# A nanobody against a Thermomonosporaceae SH3 domain-containing protein

The target, an SH3 domain-containing protein from Thermomonosporaceae: MKTLYKAAIAVMAGVMGTGTVAVPAAFADAGPAGVPVAVPAVNAYAKGLVTSHHRLAIRARPTTHSRVLGHLHPGQIVDIKCWARGQSVHGDRTWYRLGISTPEWVAGRYIRIIKGRVHHC

The starting nanobody: QWQLVESGGGLVQAGGSLRLSCTASGFTVSDADVGWYRQTAGNEREWVAFILEGGGTRYADSVKGRFTISRDNAKNTVYLQMNSLKPEDTAVYYCAAPDHSGPPPRPYWGQGTPVTVSS

A model of the two together, with the target as the first chain:
């Protein structure tokens, strides 16, 4: 269910070279004379489904007292980077950081992880 | 303590139907977001369908229009009606509900019910 999206898993029949290397899906394209070099698999964020009935605030910090940066919509699927403990929302102190470069947070009470695993930030 | 028990799996020919049940104890299904997942050998579990505590439903693209999730609060049971089954639907089916008591939420899983769709 988790780990990597299709490309990493689907391709992995172990190519590679020296037998000392776990082979990811893709061949590297670097090297003299065109010899492939193993390329690390791209890590993928987990996927979260928005389960709220109304739009879900995106917050600057893991608290409902921080600035609202935007909204997610019911049924939307978003990338989840990691989780942290924050303000309790309906009994759940989980806050998810969205899978973008700037820190943006949503209350975990209204997110169900549907693919992948989410590590602690 | 929470428990989830799946039932209703079995062998069915392609194009057929099955209805899976997930009966909960230790919590009320209408107070939780209950989901169905499935797993084939050698693969991670795949999300299938989800029923929210308020009654809204969501489906993975691969099952939309064929599967229907529903809830019977009096029996504390969530159902997955699977119609127009394909061999690709062969898997062990699990229901799950999140425990929100500590970060992060943890799903409680049932034992699973195997479904085989023969061509």
């Amino acid at each position: 269910m988790k780990t990597l999206y299709k490309a990493a898993i689907a391709v992995m029949a172990g190519v590679m070279g020296t037998g000392t290397v776990a082979v990811p899906a893709a061949f590297a394209d670097a090297g003299p004379a065109g010899v492939p070099v193993a390329v690390p698999a791209v890590n993928a964020y987990a996927k979260g489904l928005v389960t709220s009935h109304h739009r879900l605030a995106i917050r600057a910090r893991p608290t409902t007292h921080s600035r609202v940066l935007g909204h997610l919509h019911p049924g939307q699927i978003v990338d989840i980077k990691c989780w942290a403990r924050g303000q309790s929302v309906h009994g759940d102190r989980t806050w998810y950081r969205l899978g973008i470069s700037t820190p943006e947070w949503v209350a975990g009470r209204y997110i169900r992880i549907i693919k992948g695993r989410v590590h602690h930030c | 303590q929470w428990q989830l028990v799946e039932s209703g799996g079995g062998l069915v020919q392609a194009g057929g139907s099955l209805r899976l049940s997930c009966t909960a104890s230790g919590f009320t299904v209408s107070d939780a977001d209950v989901g169905w997942y499935r797993q084939t050998a050698g693969n991670e579990r795949e999300w299938v369908a989800f029923i929210l505590e308020g009654g809204g439903t969501r489906y993975a693209d691969s099952v939309k229009g064929r599967f229907t999730i529903s809830r019977d609060n009096a029996k504390n049971t969530v159902y997955l009606q699977m119609n127009s089954l394909k061999p690709e639907d062969t898997a062990v089916y699990y229901c799950a509900a999140p425990d929100h008591s500590g970060p992060p939420p943890r799903p409680y899983w049932g034992q699973g019910t195997p479904v085989t769709v023969s061509s």

In the starting complex, the binder's CDR3 loop lies against target W83, R85 and D92 to T94, while CDR2 and the neighboring framework cover target L49, T51 and I114. Both loops also meet the target's R109 and R112. Residues are numbered sequentially along each chain, not by an antibody scheme.

Every structure and every effect on binding here comes from computation rather than experiment. Each trial makes one or more swaps in the incumbent, the best design so far, and is compared with it.

## CDR3 and its neighboring loops

What does H100L/P103S do? Binder H100 hydrogen-bonds to target D92 and rests against R109, while binder P103 nestles among target W83, R85, R93 and T94.

Predicted binding is much weaker, and the variant cannot be placed reliably on the target. Leucine cannot make histidine's side-chain hydrogen bond, and serine lacks proline's rigid ring, so either swap could be responsible.

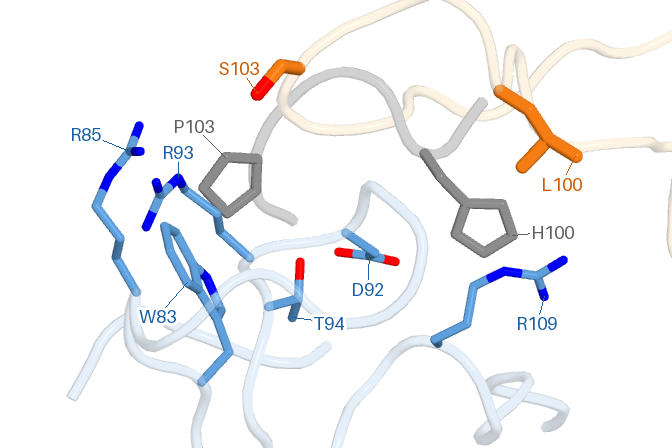
H100L/P103S beside target W83, D92, T94 and R109, with old side chains in gray, new ones in orange and target residues in blue. Here and below, any dashes link polar atoms that lie close in one sampled model; only those that persist from model to model count as bonds in the text.

How does L52P/H100I fare, replacing the leucine on target T51 and the histidine bonded to target D92?

Computed binding drops sharply, leaving no dependable structure. Isoleucine removes the polar group at 100 and proline may distort the CDR2 backbone, but the two effects cannot be separated.

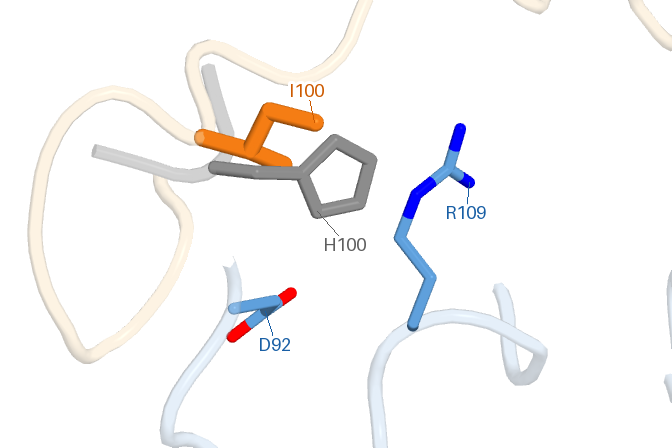
H100I near target D92 and R109.

What about R58I/P98R? Binder R58 lies against target L49 and G75, and binder P98 against target R112.

Predicted affinity is about the same, so the incumbent stays. The binder shifts, with I58 touching target L49 and T51. Its R98 hydrogen-bonds to the backbone of target G108 and I111 but also sits against the positive R112, where repulsion may offset those bonds.

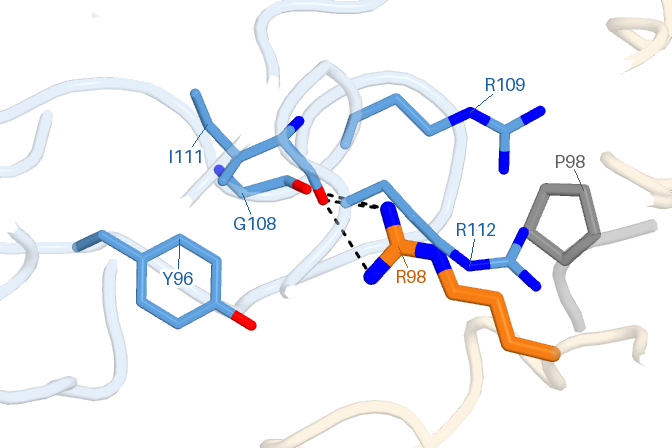
P98R among target G108, I111 and R112.

And R58I/P103A, which pairs the same swap near target L49 and G75 with trimming the proline on target W83, R85, R93 and T94?

Computed binding hardly changes, and neither swap is kept. In an adjusted pose, I58 touches target L49, and A103 retains target W83 and T94. A small nonpolar side chain seems able to do part of proline's job, at least in this pairing.

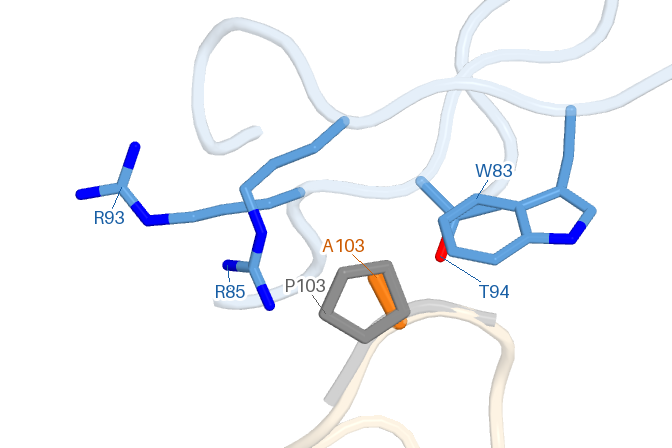
P103A facing target W83, R85, R93 and T94.

What happens with A32V/P103A? The proline on target W83 is trimmed again, and binder A32, in CDR1, has no lasting contact with the target.

This variant is predicted to bind more weakly, and its placement is uncertain. Since P103A is tolerated alongside R58I, the partner swap appears to matter, though the contacts do not say how.

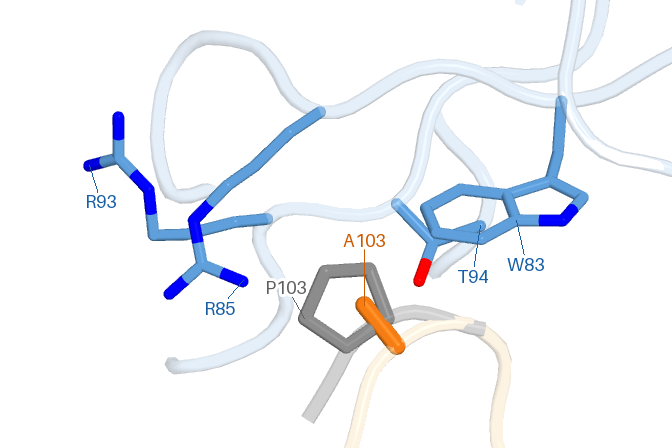
P103A with target W83, R85, R93 and T94 around it.

What comes of F50Q/A97T? Binder F50, in CDR2, presses on target L49 and R112, and binder A97, in CDR3, only grazes R112.

The pair is expected to reduce affinity. The nanobody docks differently, with Q50 hydrogen-bonding to the backbone of target I77 and T97 making no consistent contact. Loss of the aromatic ring may loosen the original arrangement, but that swap is not tested alone.

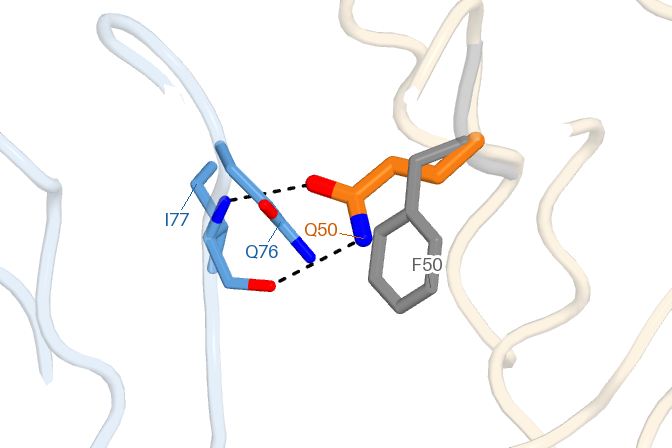
F50Q near target Q76 and I77.

How does L52F, a single swap of the CDR2 leucine on target T51, affect the complex?

It is predicted to destabilize the complex greatly, and no clear binding mode emerges. One inference is that this spot fits leucine but not a larger, flat ring.

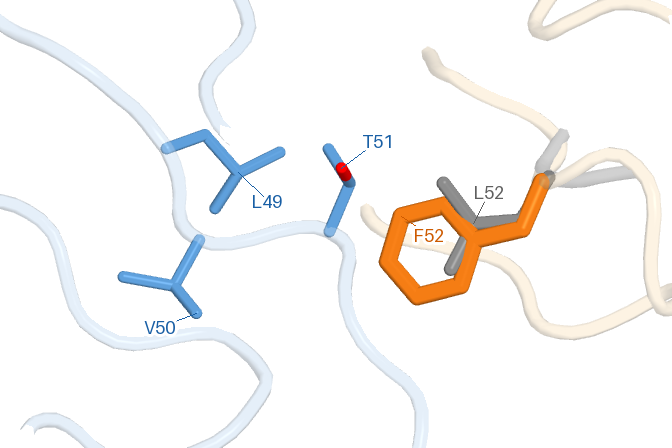
L52F beside target L49, V50 and T51.

What follows from G35T/P103R? Binder G35, in CDR1, brushes target R112, and binder P103 sits on the target's W83 patch.

Computed binding goes far down, with no trustworthy pose to inspect. Arginine would bring positive charge toward target R85 and R93, and threonine adds bulk where glycine has no side chain. Either or both may contribute.

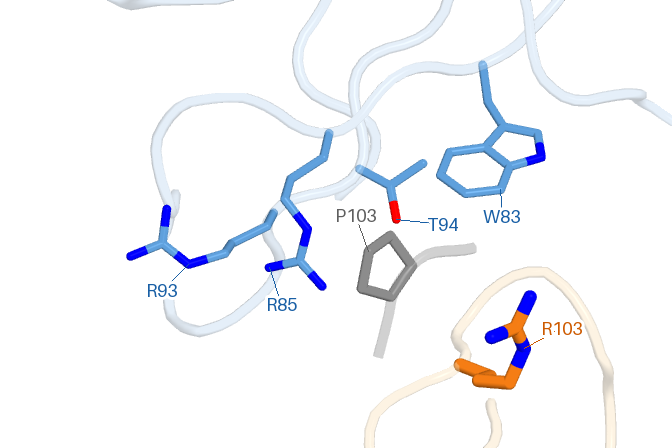
P103R among target W83, R85, R93 and T94.

## CDR2 and the target loop at H53

What does G54W do at a binder glycine that just skims target H53?

It is expected to enhance affinity greatly, and this variant becomes the incumbent. The pose shifts, and W54 lies against target S52 and H53 while hydrogen-bonding to the backbone of T51. Tryptophan probably suits this loop because it offers both a broad packing surface and a ring NH that can donate a hydrogen bond.

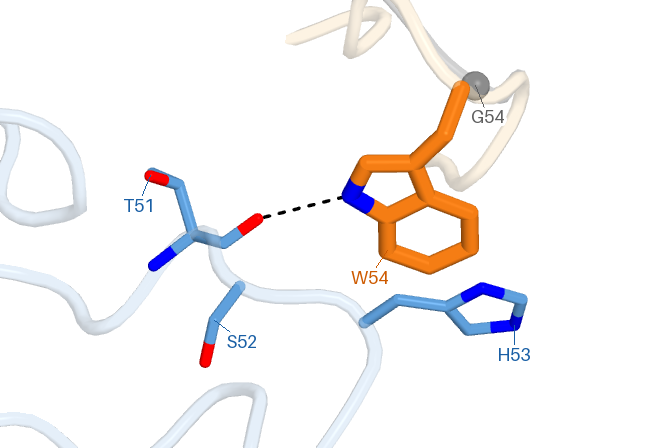
G54W beside target T51, S52 and H53.

What if W54D puts an acid in place of that ring on target T51, S52 and H53?

The variant is predicted to bind far more weakly, so W54 stays. D54 touches and hydrogen-bonds to target H53, but the T51 and S52 contacts are gone. A polar link to histidine apparently cannot replace the ring's coverage and backbone bond.

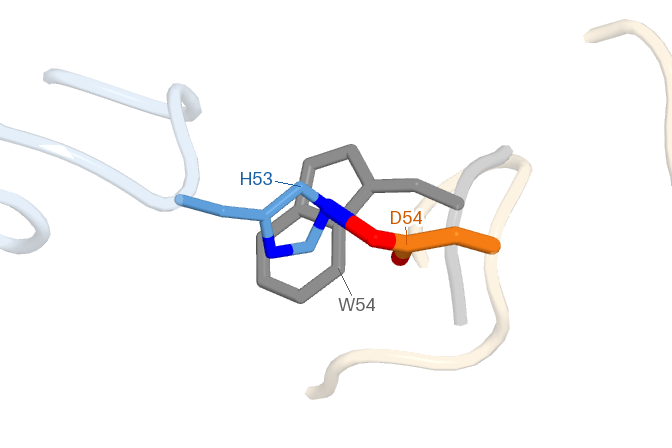
W54D next to target H53.

## Around target R112

How does D33E fare, lengthening a CDR1 aspartate whose backbone hydrogen-bonds to target R112?

Predicted binding is weaker. E33 keeps the backbone bond and adds a salt bridge to target R109, but the binder moves, and its F50 trades target I114 for T51. That rearrangement may cost more than the new charge pair returns.

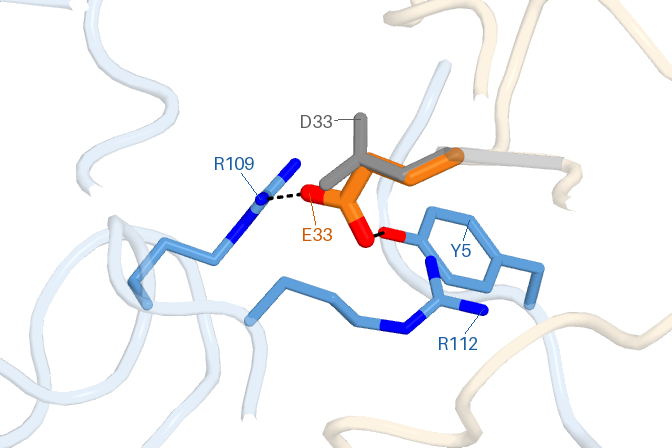
D33E with target Y5, R109 and R112.

What is the effect of A32V/P98Q, where binder A32 has no regular target partner and binder P98 leans on target R112?

Computed binding goes up, and both swaps enter the incumbent. V32 still makes no stable contact and Q98 only brushes R112, but in the shifted pose binder D33 forms a salt bridge with that arginine. The benefit may therefore be indirect, and it cannot be assigned to either swap alone.

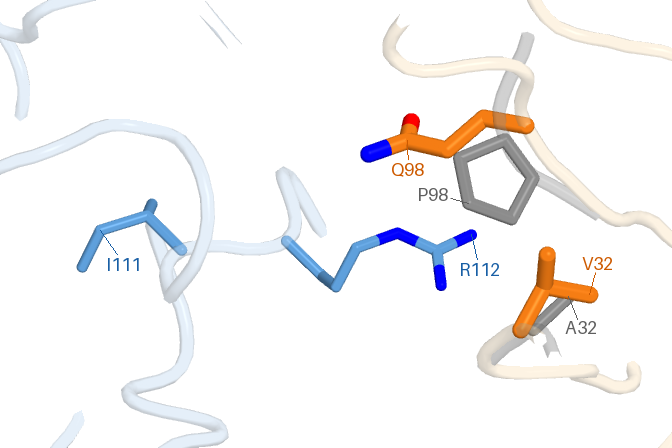
A32V/P98Q with target I111 and R112.

What about F50Y/R106E? Binder F50 now covers target L49, R112 and I114, while binder R106, in CDR3, has no persistent contact.

The pair is predicted to stabilize the complex and is carried forward. Y50 keeps only the R112 contact, and E106 lightly touches target A8. As the pose shifts, binder R58 reaches target P74 and hydrogen-bonds to the backbone of target V50 and S52. Meanwhile, binder Y37 loses its bond to the target I113 backbone, and binder P105 leaves target T94. The R58 contacts may outweigh these losses, and a more negative binder may suit this basic site, but neither swap is isolated.

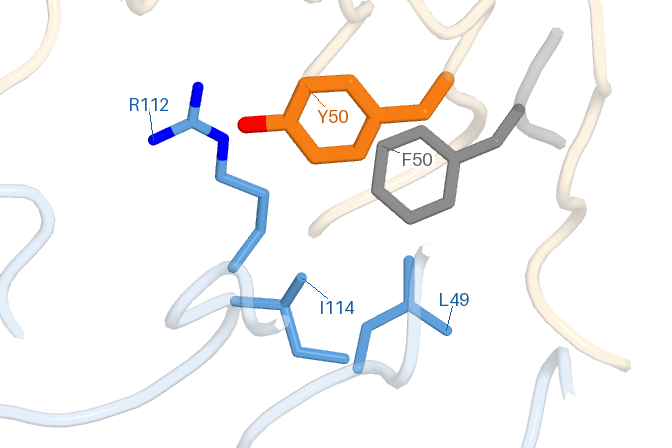
F50Y among target L49, R112 and I114.

Where does Y50F/Q98R lead? Both binder residues rest on target R112, and Q98 also hydrogen-bonds to it through its own backbone.

Predicted binding is much weaker, so the incumbent stands. F50 regains target L49 and I114, and R98 forms a salt bridge with target D92 and hydrogen bonds to T94 and the G108 backbone. Yet R98 also lies near the like charge of target R112, and binder R58 loses its recently gained contacts. Those costs plausibly dominate. Arginine at 98 is tolerated in the earlier R58I/P98R pair, so repulsion alone is an incomplete explanation.

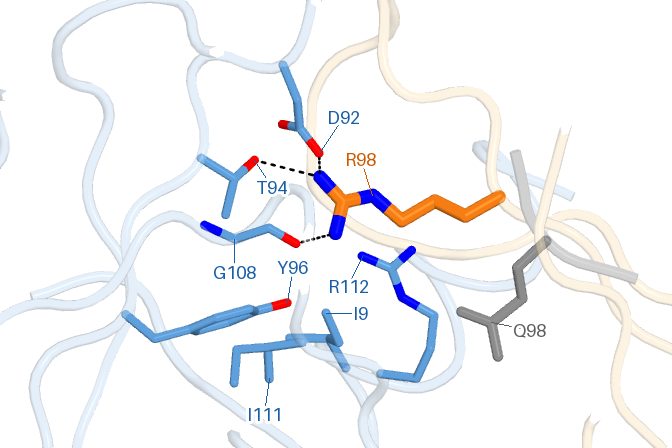
Q98R among target D92, T94, G108 and R112.

## Along CDR3

What does D99W do at a binder aspartate whose backbone hydrogen-bonds to target R112?

It is expected to reduce affinity. W99 preserves that bond, and binder H100 gains one to R112 as the pose moves, so the contacts do not explain the decline. Losing a negative charge near the target's arginines is one possible cause.

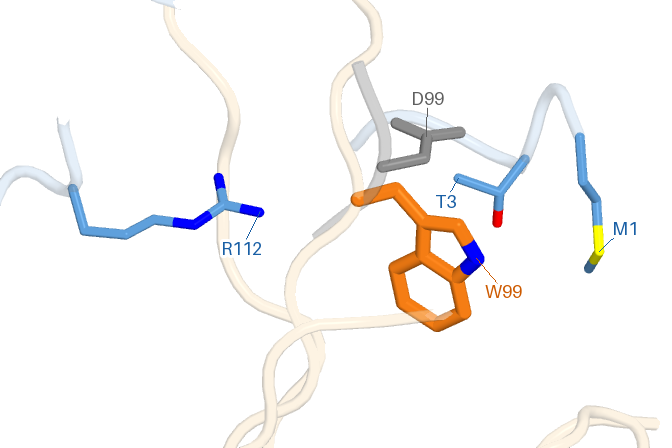
D99W with target M1, T3 and R112.

How does P107F turn out, at a binder proline in only faint contact with target K6?

Computed binding goes down. F107 likewise only grazes K6. The binder shifts, restoring its Y37 bond to the target I113 backbone and its P105 contact with target T94, while its R58 lets go of target V50, S52 and P74. Proline may help hold CDR3 in a shape compatible with those R58 contacts.

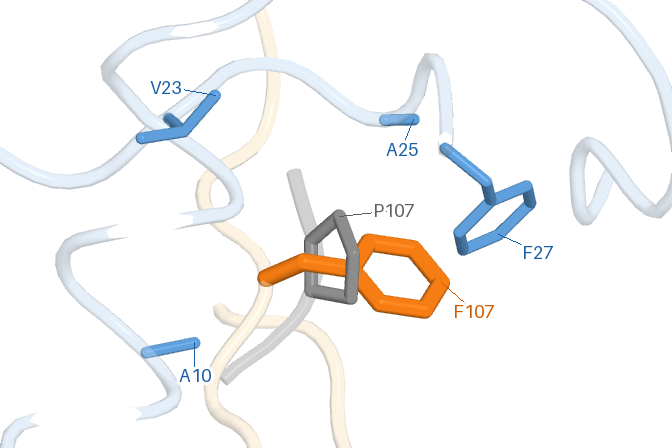
P107F with target A10, V23, A25 and F27.

## The interface as a whole

Which design ranks highest? It carries A32V/F50Y/G54W/P98Q/R106E and is predicted to bind far more tightly than the start, with a confidently modelled interface.

Its sequence: QWQLVESGGGLVQAGGSLRLSCTASGFTVSDVDVGWYRQTAGNEREWVAYILEWGGTRYADSVKGRFTISRDNAKNTVYLQMNSLKPEDTAVYYCAAQDHSGPPPEPYWGQGTPVTVSS

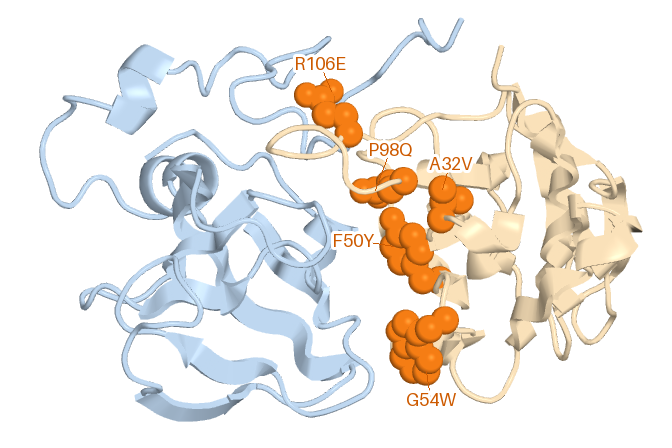
The final complex, with the target in pale blue, the binder in pale orange and side chains that differ from the start as orange spheres.

What does this target want from a binder? In CDR2, the predictions most clearly favor tryptophan at 54, against target H53 and the T51 backbone. They also favor leucine at 52, an aromatic ring at 50 (tyrosine when paired with E106), and a pose in which binder R58 reaches the backbone of target V50 and S52.

The target's basic residues are met by acids in the best model: binder D33 pairs with target R112, E53 with R109, and E44 with K115. In CDR3, the predictions favor neutral Q98, introduced together with V32, a hydrogen-bonding H100 against target D92 and R109, and a compact nonpolar residue at 103 on target W83. The evidence for these CDR3 positions comes from paired swaps.

The predictions disfavor phenylalanine at 52 or 107, aspartate at 54, tryptophan at 99 and the longer acid at 33. They also suggest caution with aliphatic residues at 100 and with arginine at 98 or 103, close to the target's own arginines. An added salt bridge or hydrogen bond is best judged alongside whatever the rest of the modelled interface gives up.